The target is a DUF3703 domain-containing protein from Betaproteobacteria.

Target sequence: MTPGSQRAMAFAAAMAEARHHLAAAQPMAAMPLLQRAHVLGQRDIGLHLRVHLLMLRAAWALRDGRELRGQLLRLVLTPIGHLSGRLPLGNIGTSDVSPFEPMALPPDMAHLLHDDKP

Starting binder sequence: GFLLYFARRSRRSSGSRRSRRLRRRLVRAYRRALRLRDAEDSAANRRELSEVAAEYWRLRMYGRRYLGGNDPDFRRAFHELQYVIFAAQGRLA

Predicted starting complex, target first:
Amino acid sequence: MTPGSQRAMAFAAAMAEARHHLAAAQPMAAMPLLQRAHVLGQRDIGLHLRVHLLMLRAAWALRDGRELRGQLLRLVLTPIGHLSGRLPLGNIGTSDVSPFEPMALPPDMAHLLHDDKP
Amino acid sequence: GFLLYFARRSRRSSGSRRSRRLRRRLVRAYRRALRLRDAEDSAANRRELSEVAAEYWRLRMYGRRYLGGNDPDFRRAFHELQYVIFAAQGRLA
Repeated sequence: MTPGSQRAMAFAAAMAEARHHLAAAQPMAAMPLLQRAHVLGQRDIGLHLRVHLLMLRAAWALRDGRELRGQLLRLVLTPIGHLSGRLPLGNIGTSDVSPFEPMALPPDMAHLLHDDKP
Repeated sequence: GFLLYFARRSRRSSGSRRSRRLRRRLVRAYRRALRLRDAEDSAANRRELSEVAAEYWRLRMYGRRYLGGNDPDFRRAFHELQYVIFAAQGRLA
């Protein structure tokens, strides 16, 4: 199985599990899964936006105003980032990090992201 | 490694009660995440990973609310814990 296919499967699994937690009123358990999905899906504008929409839903469930504002900002910045080509590796997508700041990743995630480089 | 380093700083800290409590809870969550990173895939371990992930998020909210979120040691600790949770999620998913 190619790293790109493994990445898509890992993204889908993280998103499905996060949706399960949100449906069960467990937004705190959902957020780290959404951070993982953000790292895995940030190359694709559609997947990237879908992650931020679920993060917004989770932030609403948490009543976390700072996170809500951060996710609204990122919904605006995501298309700009894709058009400009400025997508830092390993960004977790939550309000406590700069949207342009790269972050260290475990080797399995770094491998999945690295092998898509032309 | 990081756990030993951060635990030693916790013992030497003379900071506020909230700071010491946050540090102890972070060390505990980090130990749980490390064990889960290396654990077999089971329903019990997947449930515990969800609990550790929820605790991680609770601790981030607590630190932001009561300690301002600017302490570089806590920022590093949160990033290190998140790194191990990612690794565990890759093994237990």

Every structure and binding effect described here comes from computation rather than measurement.

What happens if the binder's Gln89, on helix 4, becomes glutamate, Q89E? Predicted affinity falls sharply. Glutamine rests against the target's Arg36, and glutamate does the same without forming the salt bridge one might expect. The charge may be costly to shield from water without such a pairing, though the contacts alone do not explain the loss. Gln89 stays.

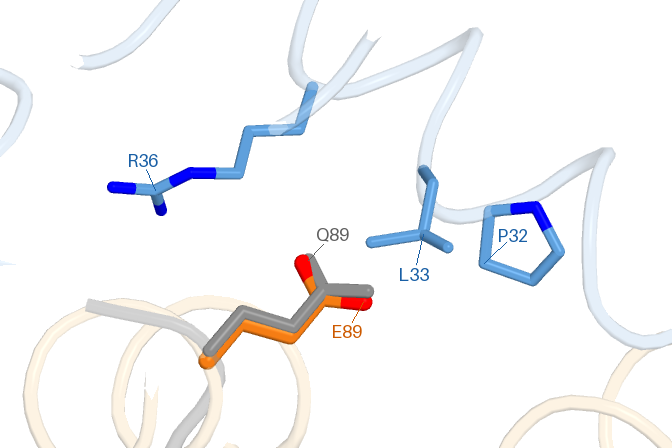
Q89E beside the target's Pro32, Leu33 and Arg36, with the old side chain in gray, the new one in orange and target residues in blue. Only one of the repeated predictions is pictured each time, with dashes for its possible hydrogen bonds; the text counts only contacts that most of the models share.

How does the binder fare with A53S and R60F on helix 3, together with I85E on helix 4? The combination is computed to be unfavorable. Ser53 lies against the target's Pro32 as alanine did, and Glu85 presses on that proline, which isoleucine only grazed. Phe60 touches the target's Asp96 but loses arginine's salt bridge to it, while the binder's Arg64 gains one with the target's Glu67. Either the lost pairing or the polar groups beside a nonpolar ring could be responsible. All three substitutions are dropped.

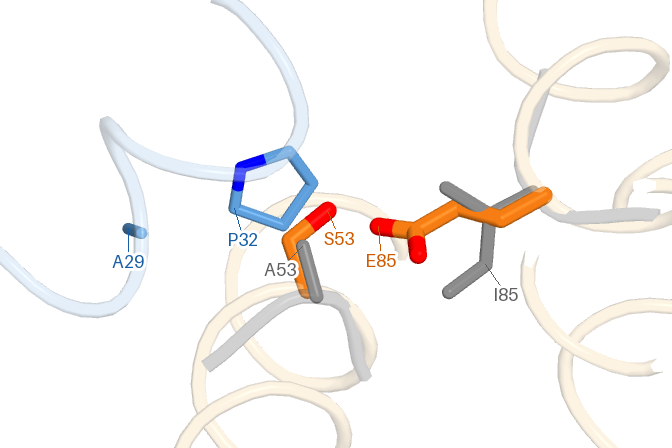
A53S and I85E with the target's Ala29 and Pro32.

Can arginine stand in for the binder's Phe86, F86R? Predicted affinity decreases steeply, and the variant has no reliable placement on the target. Phe86, on helix 4, nestles among the target's Gln35, Arg36, Val39, Ile92, Pro106 and Met109, with a backbone hydrogen bond to Arg36. A positive charge probably suits this largely nonpolar pocket poorly, especially with an arginine already lining it. Phe86 remains.

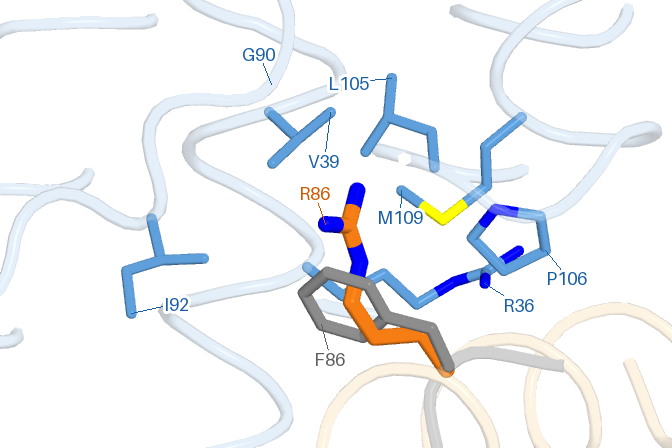
F86R laid onto the earlier design's pose, near the target's Arg36, Val39, Ile92, Pro106 and Met109.

What about an aromatic ring at binder position 89, Q89F? This is predicted to boost binding. Where glutamine reached only the target's Arg36, phenylalanine also covers Pro32 and Leu33. Burying this nonpolar patch is a plausible source of the gain, and the variant becomes the best design so far.

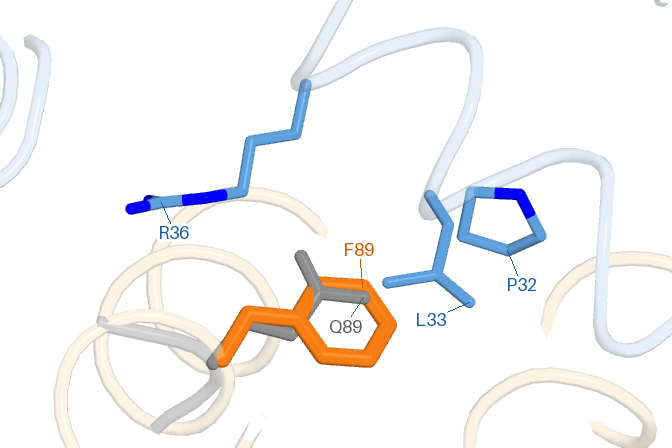
Q89F with the target's Pro32, Leu33 and Arg36.

Does it matter if the binder's Tyr83, on helix 4, becomes histidine, Y83H? Predicted affinity hardly moves. Tyrosine lies along the target's loop at Ala104, Leu105 and Pro106, whereas the smaller ring keeps only Pro106. The binder's Trp57 and Met61 also shed some packing. The proline contact may be all this position needs, but with no gain, Tyr83 stays.

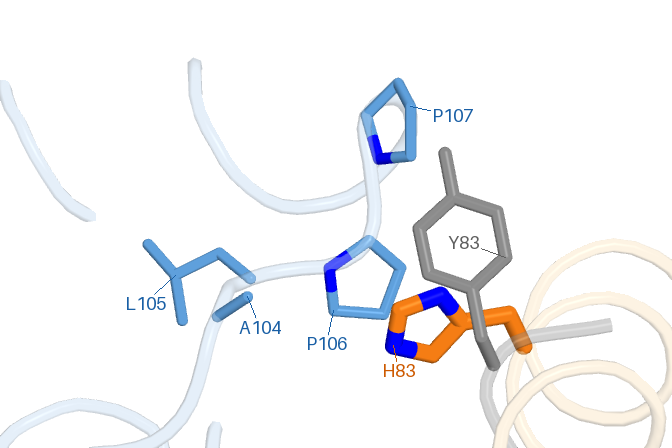
Y83H next to the target's Ala104, Leu105, Pro106 and Pro107.

What does a larger ring at binder position 86 do, F86W? The substitution is computed to be strongly unfavorable. Tryptophan keeps phenylalanine's contacts with the target's Gln35, Arg36, Pro106 and Met109, reaches Val39 and adds a hydrogen bond to the backbone of Pro32. On helix 3, however, the binder's Trp57 loses the target's Pro32, and Met61 loses Leu62. Similar losses did no evident harm in the previous round, so the contacts leave this result unexplained. Phe86 is kept.

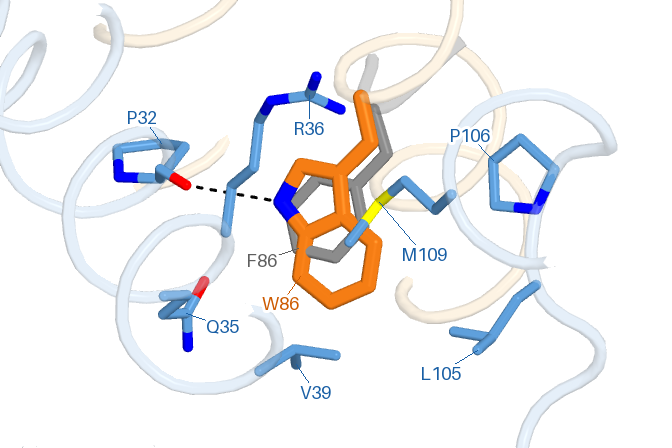
F86W among the target's Pro32, Gln35, Arg36, Val39, Pro106 and Met109.

Suppose the binder takes R60M, Q82L and F86K at once: what follows? Predicted affinity falls a long way, and no dependable bound arrangement emerges. Beforehand, Arg60 only brushes the target's Glu67, Gln82 on helix 4 hydrogen bonds to the target's Gln35, and Phe86 fills its pocket. Lysine in that pocket is a natural suspect, given the result with arginine, but this round cannot separate the three substitutions. None is retained.

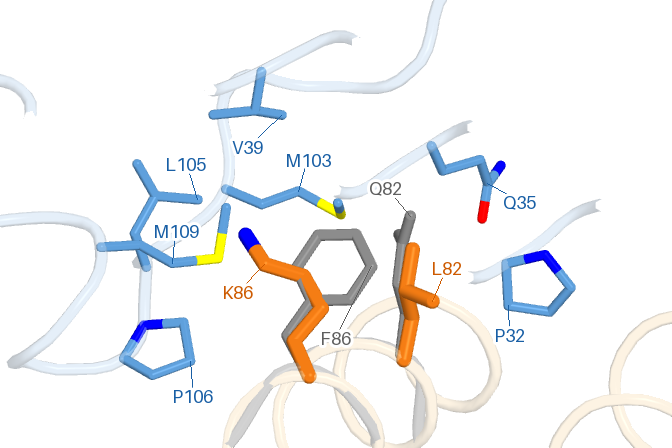
F86K and Q82L laid onto the earlier design's pose, with the target's Pro32, Gln35, Val39, Pro106 and Met109.

What comes of removing the hydroxyl from the binder's Tyr56 on helix 3, Y56F? This is predicted to diminish binding greatly. Both rings sit against the target's Pro32, so the contacts offer no explanation. The hydroxyl may suit the polar surroundings near the target's Gln35, but that is an inference. Tyr56 stays.

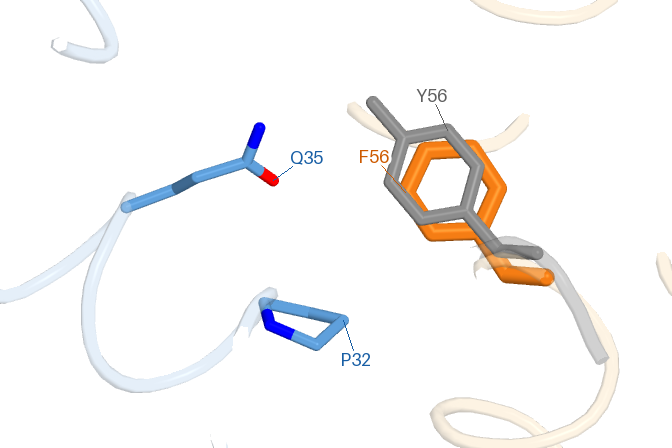
Y56F beside the target's Pro32 and Gln35.

How does the binder respond to Q82L alone? Predicted affinity rises. Glutamine's hydrogen bond to the target's Gln35 gives way to leucine packing against Pro32, Gln35 and Ile92. Contacts on helix 3 rearrange too: the binder's Trp57 trades the target's Pro32 and Gln35 for Leu62 and Glu67, Arg60 settles against Asp96, and Met61 leaves Leu62. A snug nonpolar fit seems worth more here than the hydrogen bond. This is now the best design so far, carrying Q89F and Q82L.

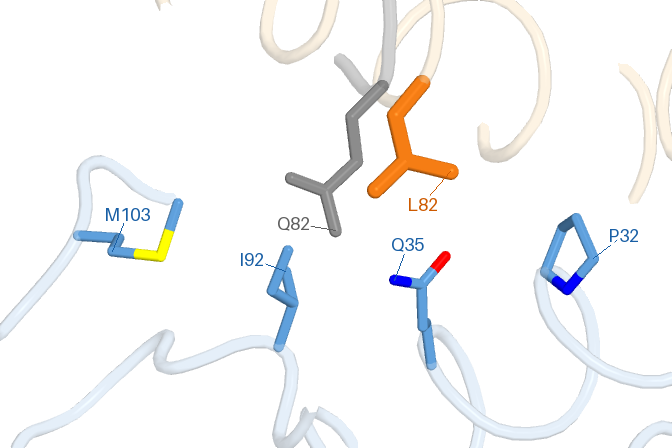
Q82L with the target's Pro32, Gln35, Ile92 and Met103.

With Leu82 in the binder, what does Y83H do? Predicted affinity is again essentially unchanged. In this background tyrosine hydrogen bonds to the backbone of the target's Ala104 and touches Pro106, and histidine keeps only the latter contact. That bond apparently adds little, perhaps because water can serve the loop equally well. The substitution is not adopted.

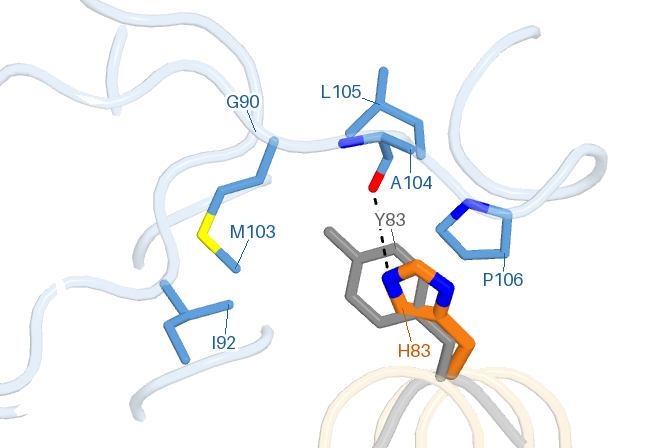
Y83H near the target's Met103, Ala104, Leu105 and Pro106.

And if R60H, Y83H and F86W enter the binder together? Predicted affinity increases. His60 stays against the target's Asp96 without arginine's salt bridge, and His83 keeps Pro106 while giving up the bond to Ala104. Trp86 retains the pocket contacts, adds the target's Ile92, and hydrogen bonds to the backbone of Pro32, while the backbone bond to Arg36 disappears. Elsewhere, the binder's Tyr56 gains a hydrogen bond to the target's Gln35, Ala53 reaches Ala29 and Phe89 moves from Pro32 to Ala13, although Trp57 and Ala87 each lose a contact.

F86W was strongly unfavorable on its own, so its effect seems to depend on its neighbors. Leu82 or the smaller His83 may help accommodate it, but no single substitution can take the credit. All three are carried into the best design so far.

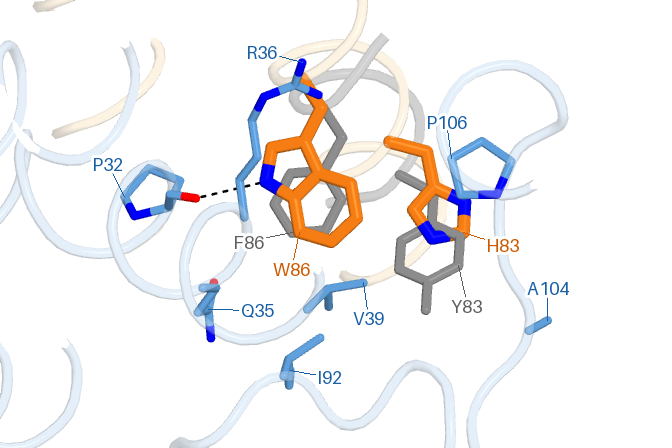
F86W and Y83H with the target's Pro32, Gln35, Arg36, Ile92, Ala104 and Pro106.

Is lysine equivalent to the binder's Arg75 on helix 4, R75K? The computed effect is about neutral. Arginine hydrogen bonds to the backbone of the target's Asp96, while lysine finds no lasting partner. This bond therefore appears dispensable, as is common for long, flexible side chains near solvent. Arg75 remains.

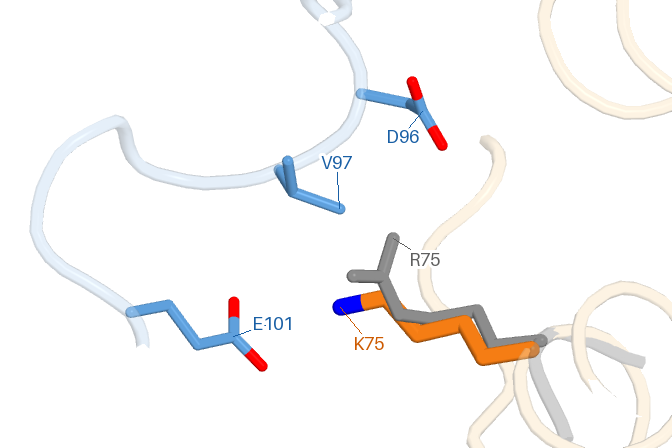
R75K near the target's Asp96, Val97 and Glu101.

What if the binder's Trp86 becomes leucine, W86L? Predicted affinity falls drastically, and the binder can no longer be placed with confidence. Tryptophan spans the target's Gln35, Arg36, Ile92, Pro106 and Met109 and donates a hydrogen bond to the Pro32 backbone. Leucine is nonpolar but smaller, and its side chain cannot make that bond. The pocket seems to need a broad ring as well as hydrophobicity, and Trp86 is kept.

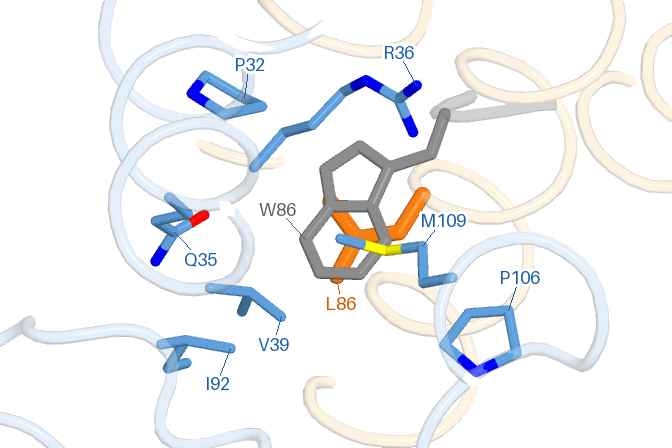
W86L among the target's Pro32, Gln35, Arg36, Ile92, Pro106 and Met109.

How does leucine serve in place of the binder's His79 on helix 4, H79L? Predicted affinity holds roughly steady. Either side chain leans on the target's Met103, and the binder's His83 picks up a contact with the target's Leu105. The flexible methionine seems content with either shape, so His79 stays.

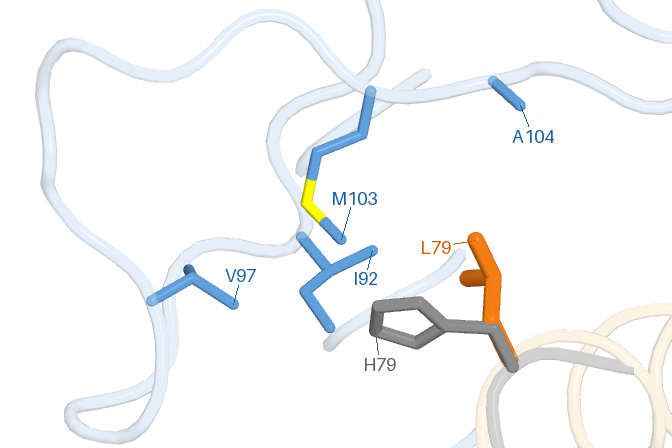
H79L with the target's Ile92, Val97, Met103 and Ala104.

What is the effect of threonine at binder position 89, F89T? It is computed to make little difference. Phenylalanine by now covers the target's Ala13, Ala14, Glu17, Leu33 and Arg36, whereas threonine merely skims the last two. The contacts do not explain why so much packing can go. Perhaps the ring matters less once Leu82 and Trp86 are present, or the earlier gain came partly from removing glutamine. Phe89 is retained.

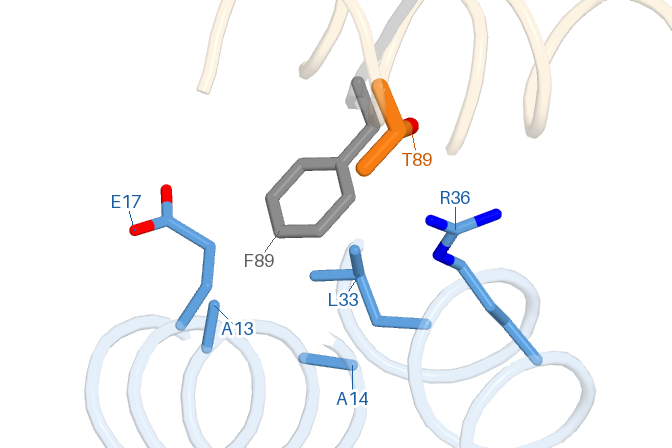
F89T beside the target's Ala13, Ala14, Glu17, Leu33 and Arg36.

How does phenylalanine compare with the binder's Leu82, L82F? Predicted affinity decreases substantially. The ring keeps the target's Gln35 and Ile92 but loses Pro32, and the whole binder shifts. Its Trp86 loses both the bond to the target's Pro32 and its packing with Gln35, and Ala53 parts from Ala29. New contacts from the binder's His60 and Met61 do not compensate. The ring is probably too bulky for a space that leucine fits, so Leu82 stays.

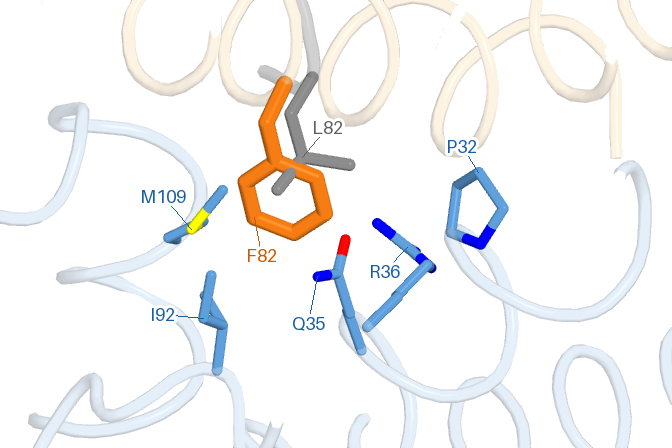
L82F with the target's Pro32, Gln35, Arg36, Ile92 and Met109.

What happens when two reversions in the binder, H60R and W86F, join M61R on helix 3? Together they are predicted to diminish binding. Arg60 restores the salt bridge to the target's Asp96, and Arg61 forms one with Asp64, which methionine scarcely reached. Phe86 regains the backbone bond to the target's Arg36 but lacks tryptophan's hold on Pro32 and Ile92. Some earlier packing returns, while the binder's Tyr56 and Arg75 lose their hydrogen bonds and Ala53 loses the target's Ala29. The added salt bridges seem not to offset these losses, though blame cannot be divided among the substitutions. The set is dropped.

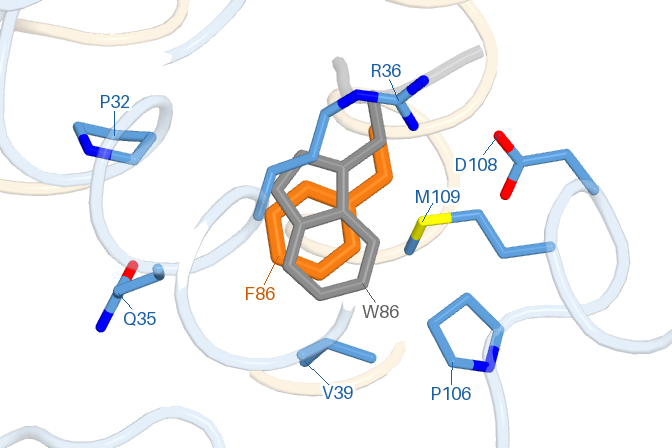
W86F among the target's Pro32, Gln35, Arg36, Val39, Pro106 and Met109.

What does removing the methyl group of the binder's Ala53 do, A53G? Predicted affinity stays about level. Alanine fits against the target's Ala29 and Pro32, while glycine makes only glancing contact with those residues and Met28. The methyl group apparently contributes little, and Ala53 is left in place.

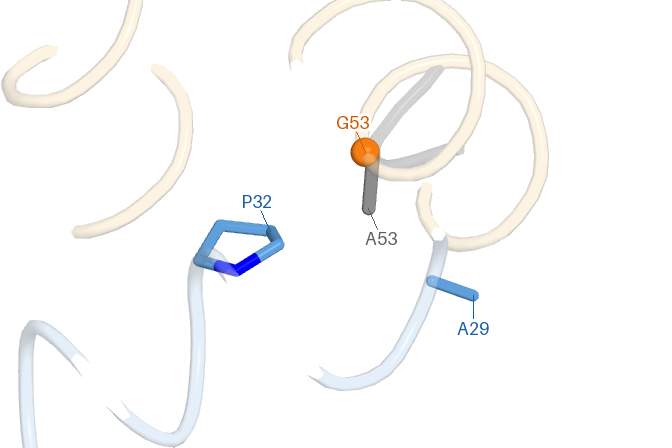
A53G next to the target's Ala29 and Pro32.

The best design overall comes from round 11 and carries R60H, Q82L, Y83H, F86W and Q89F. Its predicted affinity is far above that of the starting binder, and its interface is modelled with confidence.

Final binder sequence: GFLLYFARRSRRSSGSRRSRRLRRRLVRAYRRALRLRDAEDSAANRRELSEVAAEYWRLHMYGRRYLGGNDPDFRRAFHELLHVIWAAFGRLA

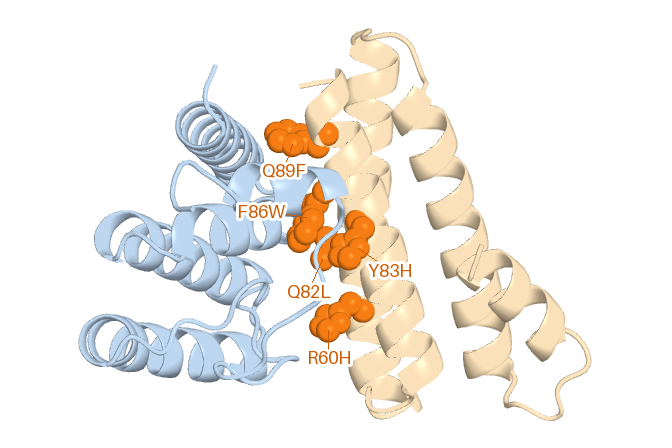
The final complex, with the target in pale blue, the binder in pale orange and the side chains that differ from the start as orange spheres.

For this target, the predictions favor a binder whose helices 3 and 4 gather around the target's Pro32, Gln35 and Arg36. Binder position 86 needs a large aromatic side chain in the pocket extending to the target's Ile92, Pro106 and Met109. Phenylalanine serves, while tryptophan is favored only in company, here with His60, Leu82 and His83. Position 82 prefers a medium-sized nonpolar residue such as leucine, and position 56 prefers tyrosine, whose hydroxyl bonds to the target's Gln35 in the final model. Position 89 takes phenylalanine, with threonine comparable in the improved interface.

The binder's Ser50, Ala54, Trp57 and Arg58 meet the target around His21, Met28 and Met31, and its Arg64 pairs with the target's Asp64, but their importance is untested. Binder positions 53, 75, 79 and 83 tolerate the single substitutions tried. The predictions argue against positive charge or leucine at 86, phenylalanine at 82 or 56, and glutamate at 89, and against counting on extra salt bridges to make up for a poorer fit at the center.